Interviewer: The target is a DUF7344 domain-containing protein from Halobacteriales: MKNGVADGRADDSRAVPSPRDSESEAPPLSEDNLFDALSSKRGRYVLLALRRADGPVEIDDLVETVASWETGKPIDLVSQDHRKRVLTSLRHSQLPKLAMMGLIEYDETTVERDSYAEQADPYLDIAAARDQNVDL

The starting minibinder has 65 residues: SNEDYIERSAEARRAQAASSPYAARLYENVLRKFVRKYREGRVSFDFMADQTGLPREEAERVVAQ

Predicted complex (target, then binder):
């Protein structure tokens, strides 16, 4: 008796889904995507650092900020090896993911907020209120 | 190794883009922005291909039109 929700209608042009999930539409940003973007502590730190800066941030500065926040150490006590690991992770996990969601835009040297970043702000406020390491 | 991590990350991005029409649209937006940056000289070809997860041959076709 399962799930009685109709699906499979041949009208894929406009199956207006309820927020019941599993079906994709092409909206700019869904609640599931927001939660996915915010599920990573490192990803949240990227968004918070960019919001604090209010403009483009050099990626090396971003790496230092994120590494400092996630360890609770001042920037000058964060090891070079840790910085390198954060840079690699940002370039191959967090930055592409956040960019795919329209939250950020970046090139080889800078990162900045993109058109949908403001939709994440209320959720970031909640997460940041509980994080002692974030220097806003 | 770093090479394994980087390759698995690129494969994951490609798989995600193929997973639904919604993911494909999001990916196309990202691809369009990186191609624009490449044409504007803001990123190298290798950086664009790496960050979009495209095999080199596909990236060459995309920028050549």
């Amino acid at each position: 008796m399962k799930n009685g929700v109709a699906d499979g209608r041949a009208d894929d042009s406009r199956a207006v889904p309820s927020p019941r999930d599993s079906e994709s539409e092409a909206p700019p940003l869904s609640e599931d995507n927001l939660f996915d973007a915010l599920s990573s502590k490192r990803g949240r730190y990227v968004l918070l650092a960019l919001r604090r800066a209010d403009g483009p941030v050099e990626i090396d500065d971003l790496v230092e900020t994120v590494a400092s926040w996630e360890t609770g150490k001042p920037i000058d006590l964060v090891s070079q090896d840790h910085r390198k690991r954060v840079l690699t992770s940002l370039r191959h996990s967090q930055l592409p993911k956040l960019a795919m969601m329209g939250l950020i835009e970046y090139d080889e040297t800078t990162v900045e907020r993109d058109s949908y970043a403001e939709q994440a702000d209320p959720y970031l406020d909640i997460a940041a209120a509980r994080d002692q390491n974030v220097d806003l | 190794s770093n090479e394994d991590y980087i390759e698995r990350s690129a494969e994951a991005r490609r798989a995600q883009a193929a997973s639904s029409p919604y993911a494909a649209r999001l990916y196309e937006n990202v691809l369009r922005k990186f191609v624009r940056k490449y044409r504007e000289g803001r990123v190298s070809f290798d950086f664009m291909a790496d960050q979009t997860g495209l095999p080199r041959e596909e990236a060459e076709r995309v920028v050549a039109q």

Where do they meet?

Designer: Every structure and effect described here comes from computational prediction, not measurement. The binder's first helix lies along target T88, H92, P96 and M100. Its second covers target N33, A99, M100 and Y106, with salt bridges to E105 and D114. The following loop and third helix meet target R91 and Y106 through E108.

Interviewer: Does Q to F at position 16 leave affinity intact?

Designer: Predicted affinity actually increases, and this becomes the parent sequence. In the first helix, Q16 rests against target M100, while F16 also reaches N33 and M101. Binder Y27 now meets target M100 too. An aromatic ring probably suits these methionines better than a polar amide.

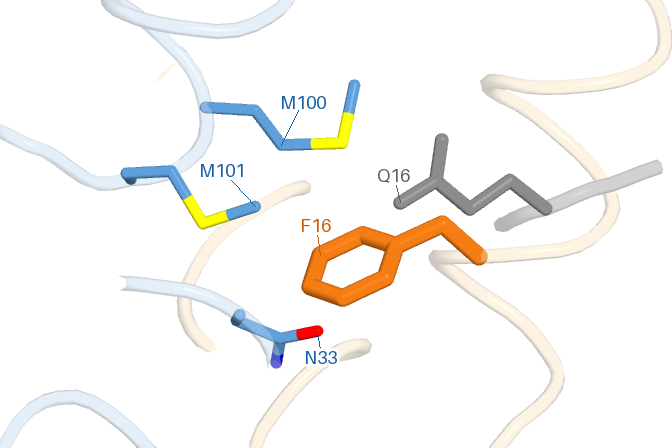
Q to F at position 16, with the old side chain gray, the new one orange, and target N33, M100 and M101 blue. These views use one predicted model apiece and draw its polar contacts as dashes; only those that persist from model to model count as bonds in the text.

Interviewer: What is the net effect of Y to W at position 22?

Designer: A net loss in predicted binding. This second-helix residue still touches target P27 but loses its hydrogen bond to the P28 backbone, which may need the tyrosine hydroxyl. Binder F16 also loses target N33.

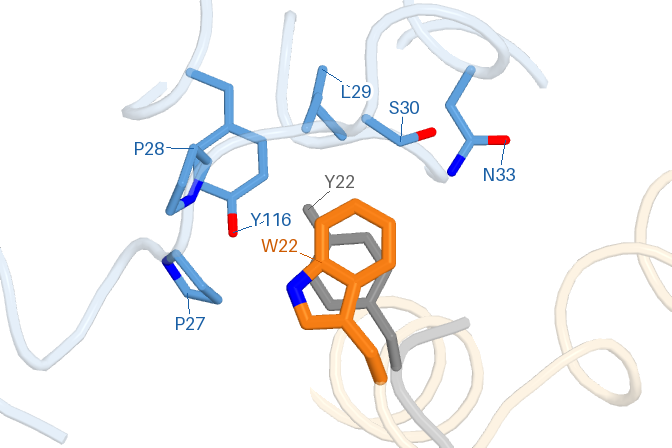
Y to W at position 22, beside target P27, P28 and N33.

Interviewer: Would F to V at position 34, with K to R at position 37, improve, impair or maintain binding?

Designer: Likely impair it severely. In the parent's second helix, F34 contacts target Y106 and K37 pairs with target E105. The variant cannot be placed reliably, so contacts cannot apportion the blame.

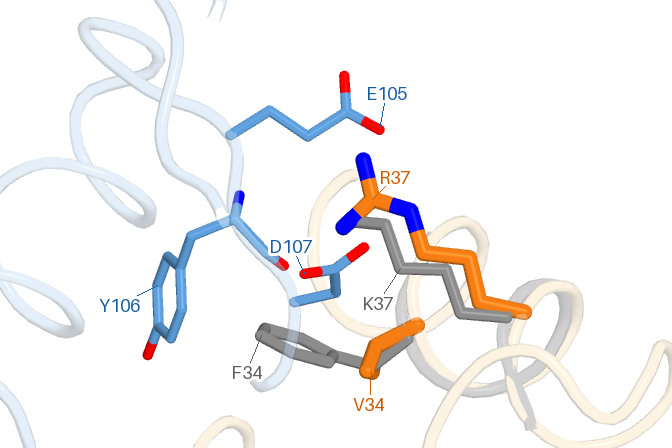
F to V at position 34 and K to R at position 37, overlaid on the parent's pose near target E105, Y106 and D107.

Interviewer: Does F to V at position 34 alone preserve affinity?

Designer: No, predicted affinity drops, though less steeply. Valine seems too short to reach target Y106, and binder Q51 also loses its hydrogen bonds to target R91 and Y106.

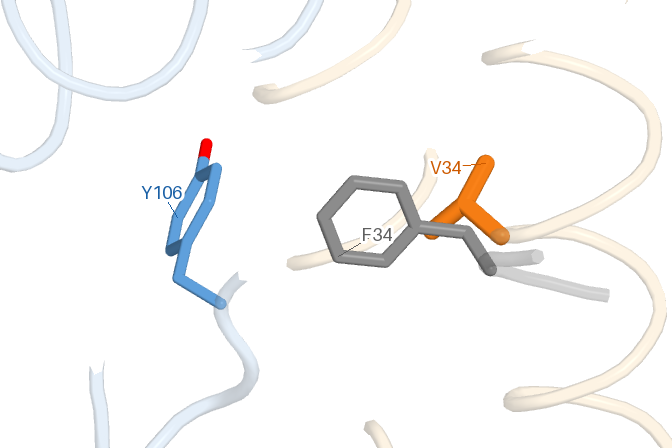
F to V at position 34, beside target Y106.

Interviewer: What comes of R to V at position 13 with F to K at position 47?

Designer: A large predicted loss in binding. Binder R13 normally bonds to the target's H92 backbone, while F47, in the third helix, lies across target Y106 through E108. No dependable arrangement emerges for this design, and either mutation could be responsible.

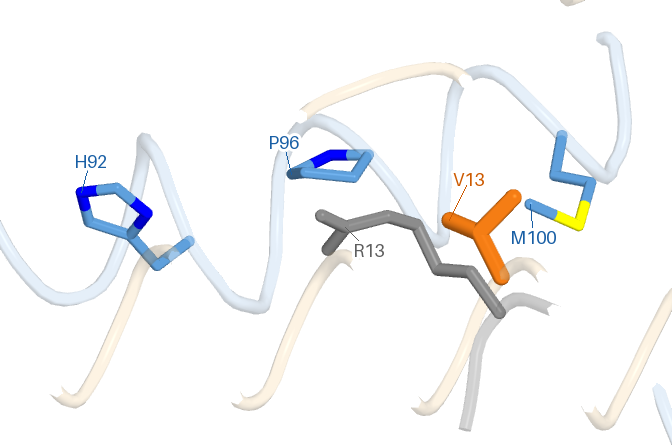
R to V at position 13, overlaid on the parent's pose near target H92, P96 and M100.

Interviewer: What is your estimate for N to E at position 2?

Designer: It likely improves binding, and the mutation is kept. At the start of the first helix, N2 has no lasting contact, whereas E2 touches and hydrogen-bonds to target T88. Its extra length plausibly brings an acceptor within reach.

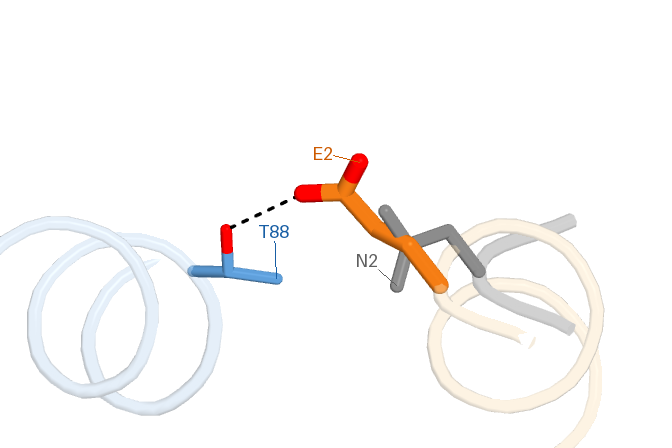
N to E at position 2, beside target T88.

Interviewer: Is affinity intact after L to I at position 26?

Designer: No, predicted affinity falls sharply. L26 only grazes target M100 and M101, yet the variant has no reliable placement. Those contacts explain little; branching near the backbone may disturb the second helix.

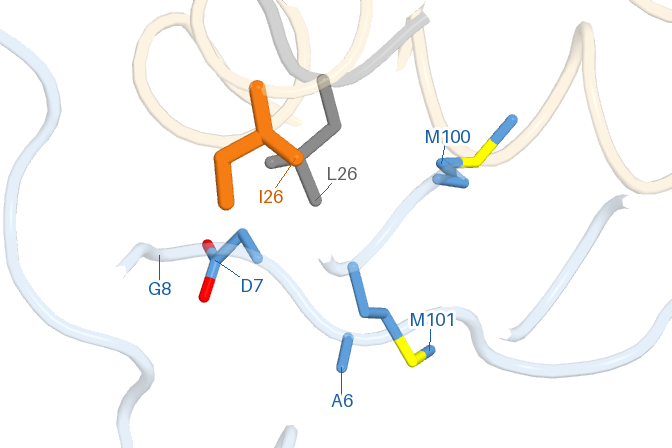
L to I at position 26, with target M100 and M101.

Interviewer: What is the net effect of T to R at position 52?

Designer: A large loss in modelled binding. In the third helix, T52 makes no consistent contact, and R52 merely brushes target P96 and M100. A bulky positive group may be hard to accommodate among this parent's side chains.

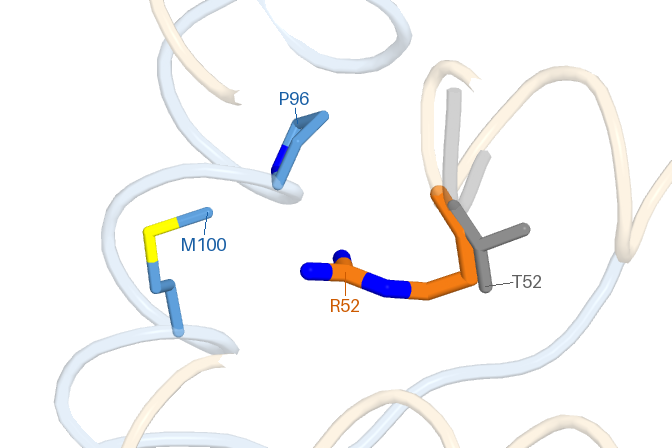
T to R at position 52, near target P96 and M100, with the parent overlaid on the new pose.

Interviewer: Would S to D at position 9 help, hurt or change nothing?

Designer: It likely hurts binding. This first-helix residue shifts from target H92 to S93, and binder E2 loses target T88. Small, neutral serine may let the helix sit more comfortably.

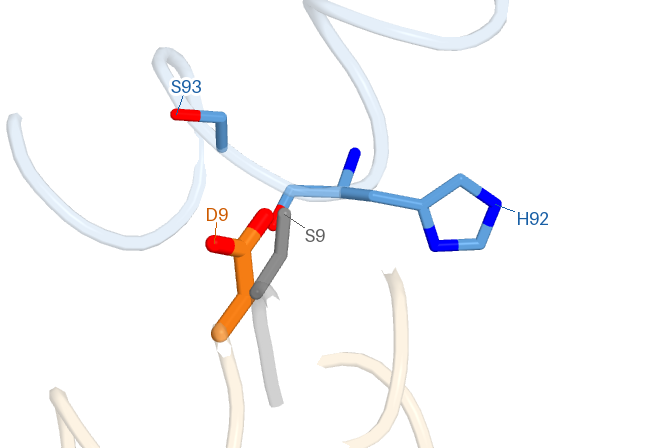
S to D at position 9, beside target H92 and S93.

Interviewer: Does Q to W at position 51 preserve affinity?

Designer: No, computed affinity drops. From the third helix, Q51 hydrogen-bonds to target Y106 and the R91 backbone. Tryptophan instead leans on target P96 and M100, and that nonpolar contact apparently cannot replace the bonds.

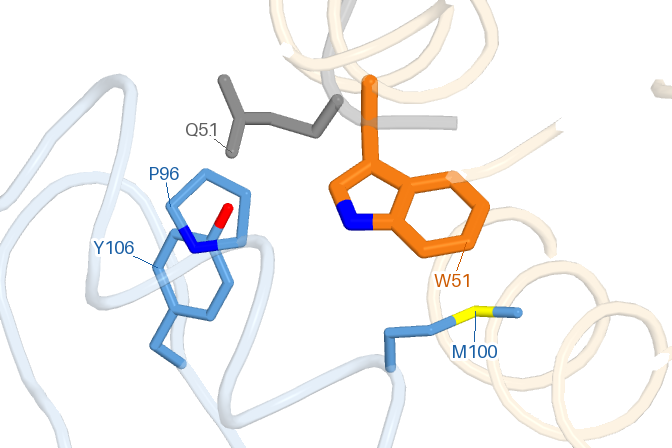
Q to W at position 51, near target P96, M100 and Y106, with the parent overlaid on the new pose.

Interviewer: How does Y to R at position 22 work out overall?

Designer: As a predicted loss in binding. Arginine bonds to the target's P28 backbone but gives up tyrosine's contact with target N33. Taken with tryptophan, this suggests that both ring shape and hydrogen bonding matter.

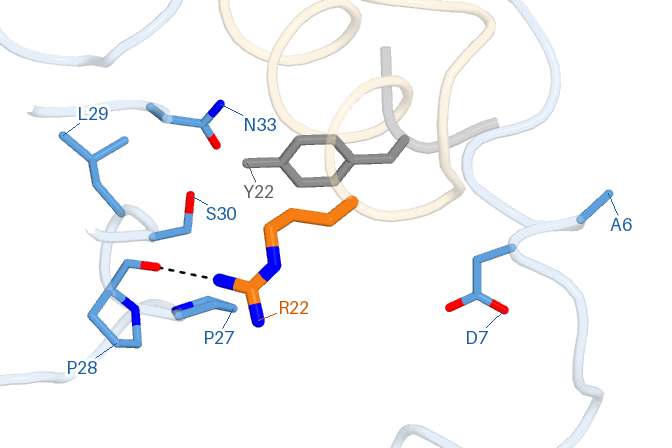
Y to R at position 22, beside target P28 and N33.

Interviewer: What do you expect from V to N at position 43?

Designer: Binding is likely maintained, and the parent sequence stays. This loop residue keeps target D107 and adds a hydrogen bond to the E108 backbone, but binder S44 loses a bond to that same glutamate. The changes may cancel.

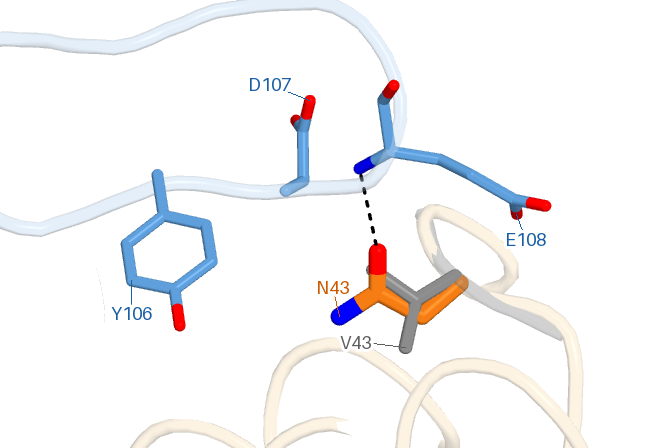
V to N at position 43, near target Y106, D107 and E108, with the parent overlaid on the new pose.

Interviewer: Is affinity intact with R to E at position 25 and D to M at position 50?

Designer: No, it is predicted to fall steeply. Position 25, in the second helix, has no stable target contact either way, while M50, in the third, meets target H92 more fully than D50. These contacts do not explain the loss.

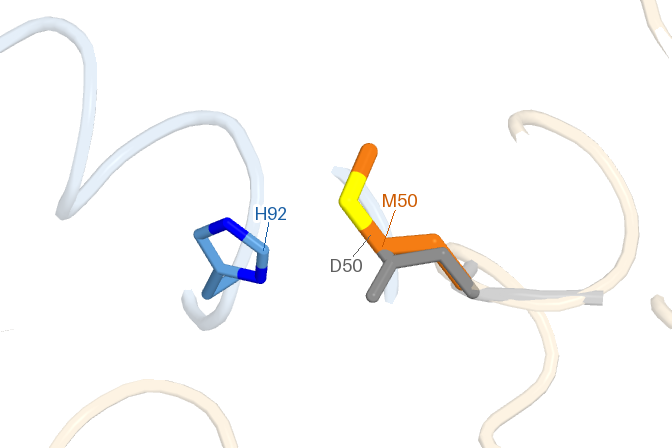
D to M at position 50, near target H92, with the parent overlaid on the new pose.

Interviewer: What is the net effect of R to Q at position 13 with T to R at position 52?

Designer: A large gain in predicted binding, and both enter the parent sequence. Residue 13 leaves the target's H92 backbone and P96 for M100, while binder R52 hydrogen-bonds to the target's P96 backbone. Binder E2 moves from target T88 to H92. Since R52 fares badly alongside R13, the arginines may crowd or repel each other near target P96. The effect of Q13 alone is unknown.

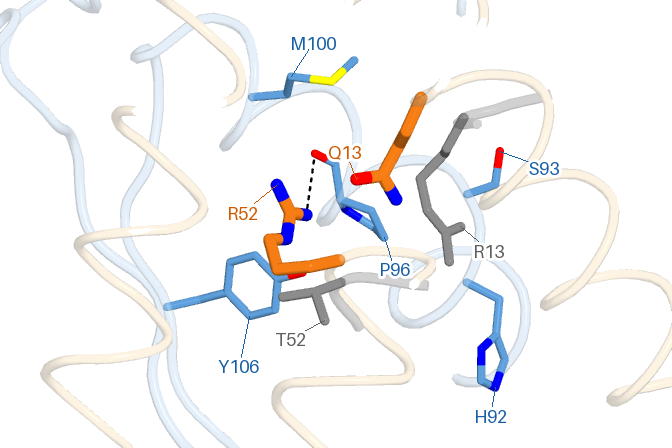
R to Q at position 13 and T to R at position 52, beside target H92, P96 and M100.

Interviewer: How would you rate S to N at position 44 with R to Y at position 52?

Designer: They likely impair binding. In the binder's loop, N44 loses serine's hydrogen bonds to target E108. Binder Y52 keeps the bond to target P96 and adds contact with M100. The loop is a plausible cause, but neither mutation is isolated.

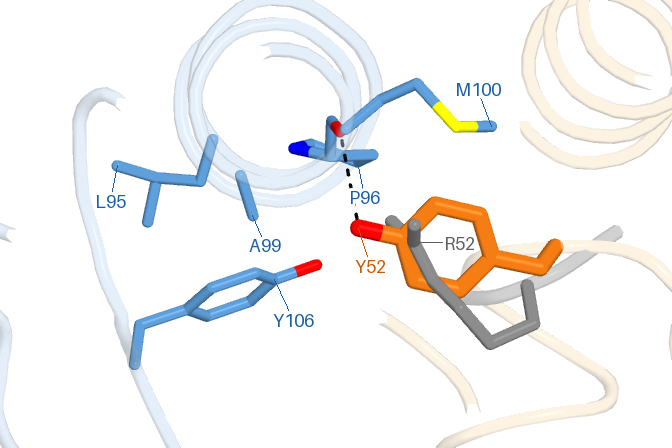
R to Y at position 52, beside target P96 and M100.

Interviewer: Do E to Q at position 2 and Y to L at position 22 leave affinity intact?

Designer: No, predicted affinity drops greatly. Binder Q2 touches target H92 without the hydrogen bond. Binder L22 keeps target P27 but loses L29 and the P28 backbone bond. Either change could matter.

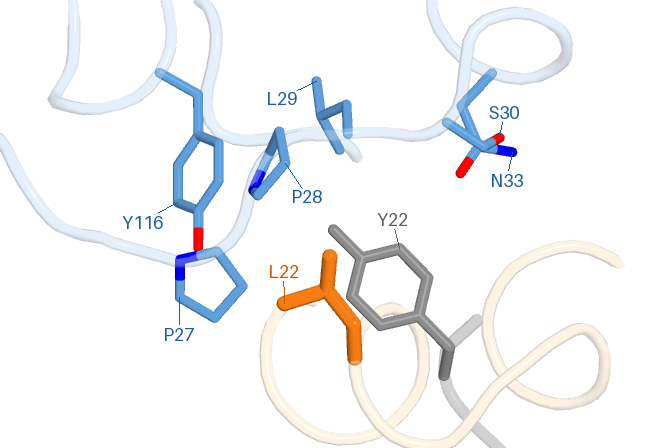
Y to L at position 22, beside target P27, P28 and L29.

Interviewer: Which design is best overall?

Designer: The one carrying E2, Q13, F16 and R52, predicted to bind far better than the start: SEEDYIERSAEAQRAFAASSPYAARLYENVLRKFVRKYREGRVSFDFMADQRGLPREEAERVVAQ

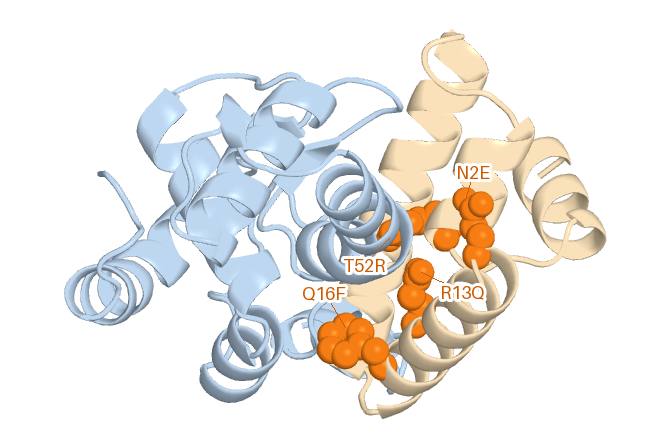
The final complex, with the target pale blue, the binder pale orange, and side chains that differ from the start as orange spheres.

Interviewer: What does this target want from a binder?

Designer: The predictions favor aromatic rings: binder F16 against target M100 and M101, binder F34 against target Y106, and binder Y22 along target P27 through L29. They also favor well-placed hydrogen bonds, from binder E2 to target T88 or H92, from binder Q51 to target R91 and Y106, and from binder R52, accompanied by Q13, to the target's P96 backbone. Binder S44 and F47 hold the region around target E108, though their individual worth is untested.

The predictions argue against arginine at both 13 and 52, aspartate at 9, isoleucine at 26, valine at 34, and giving up the hydrogen bonds at 22 or 51 for a larger ring.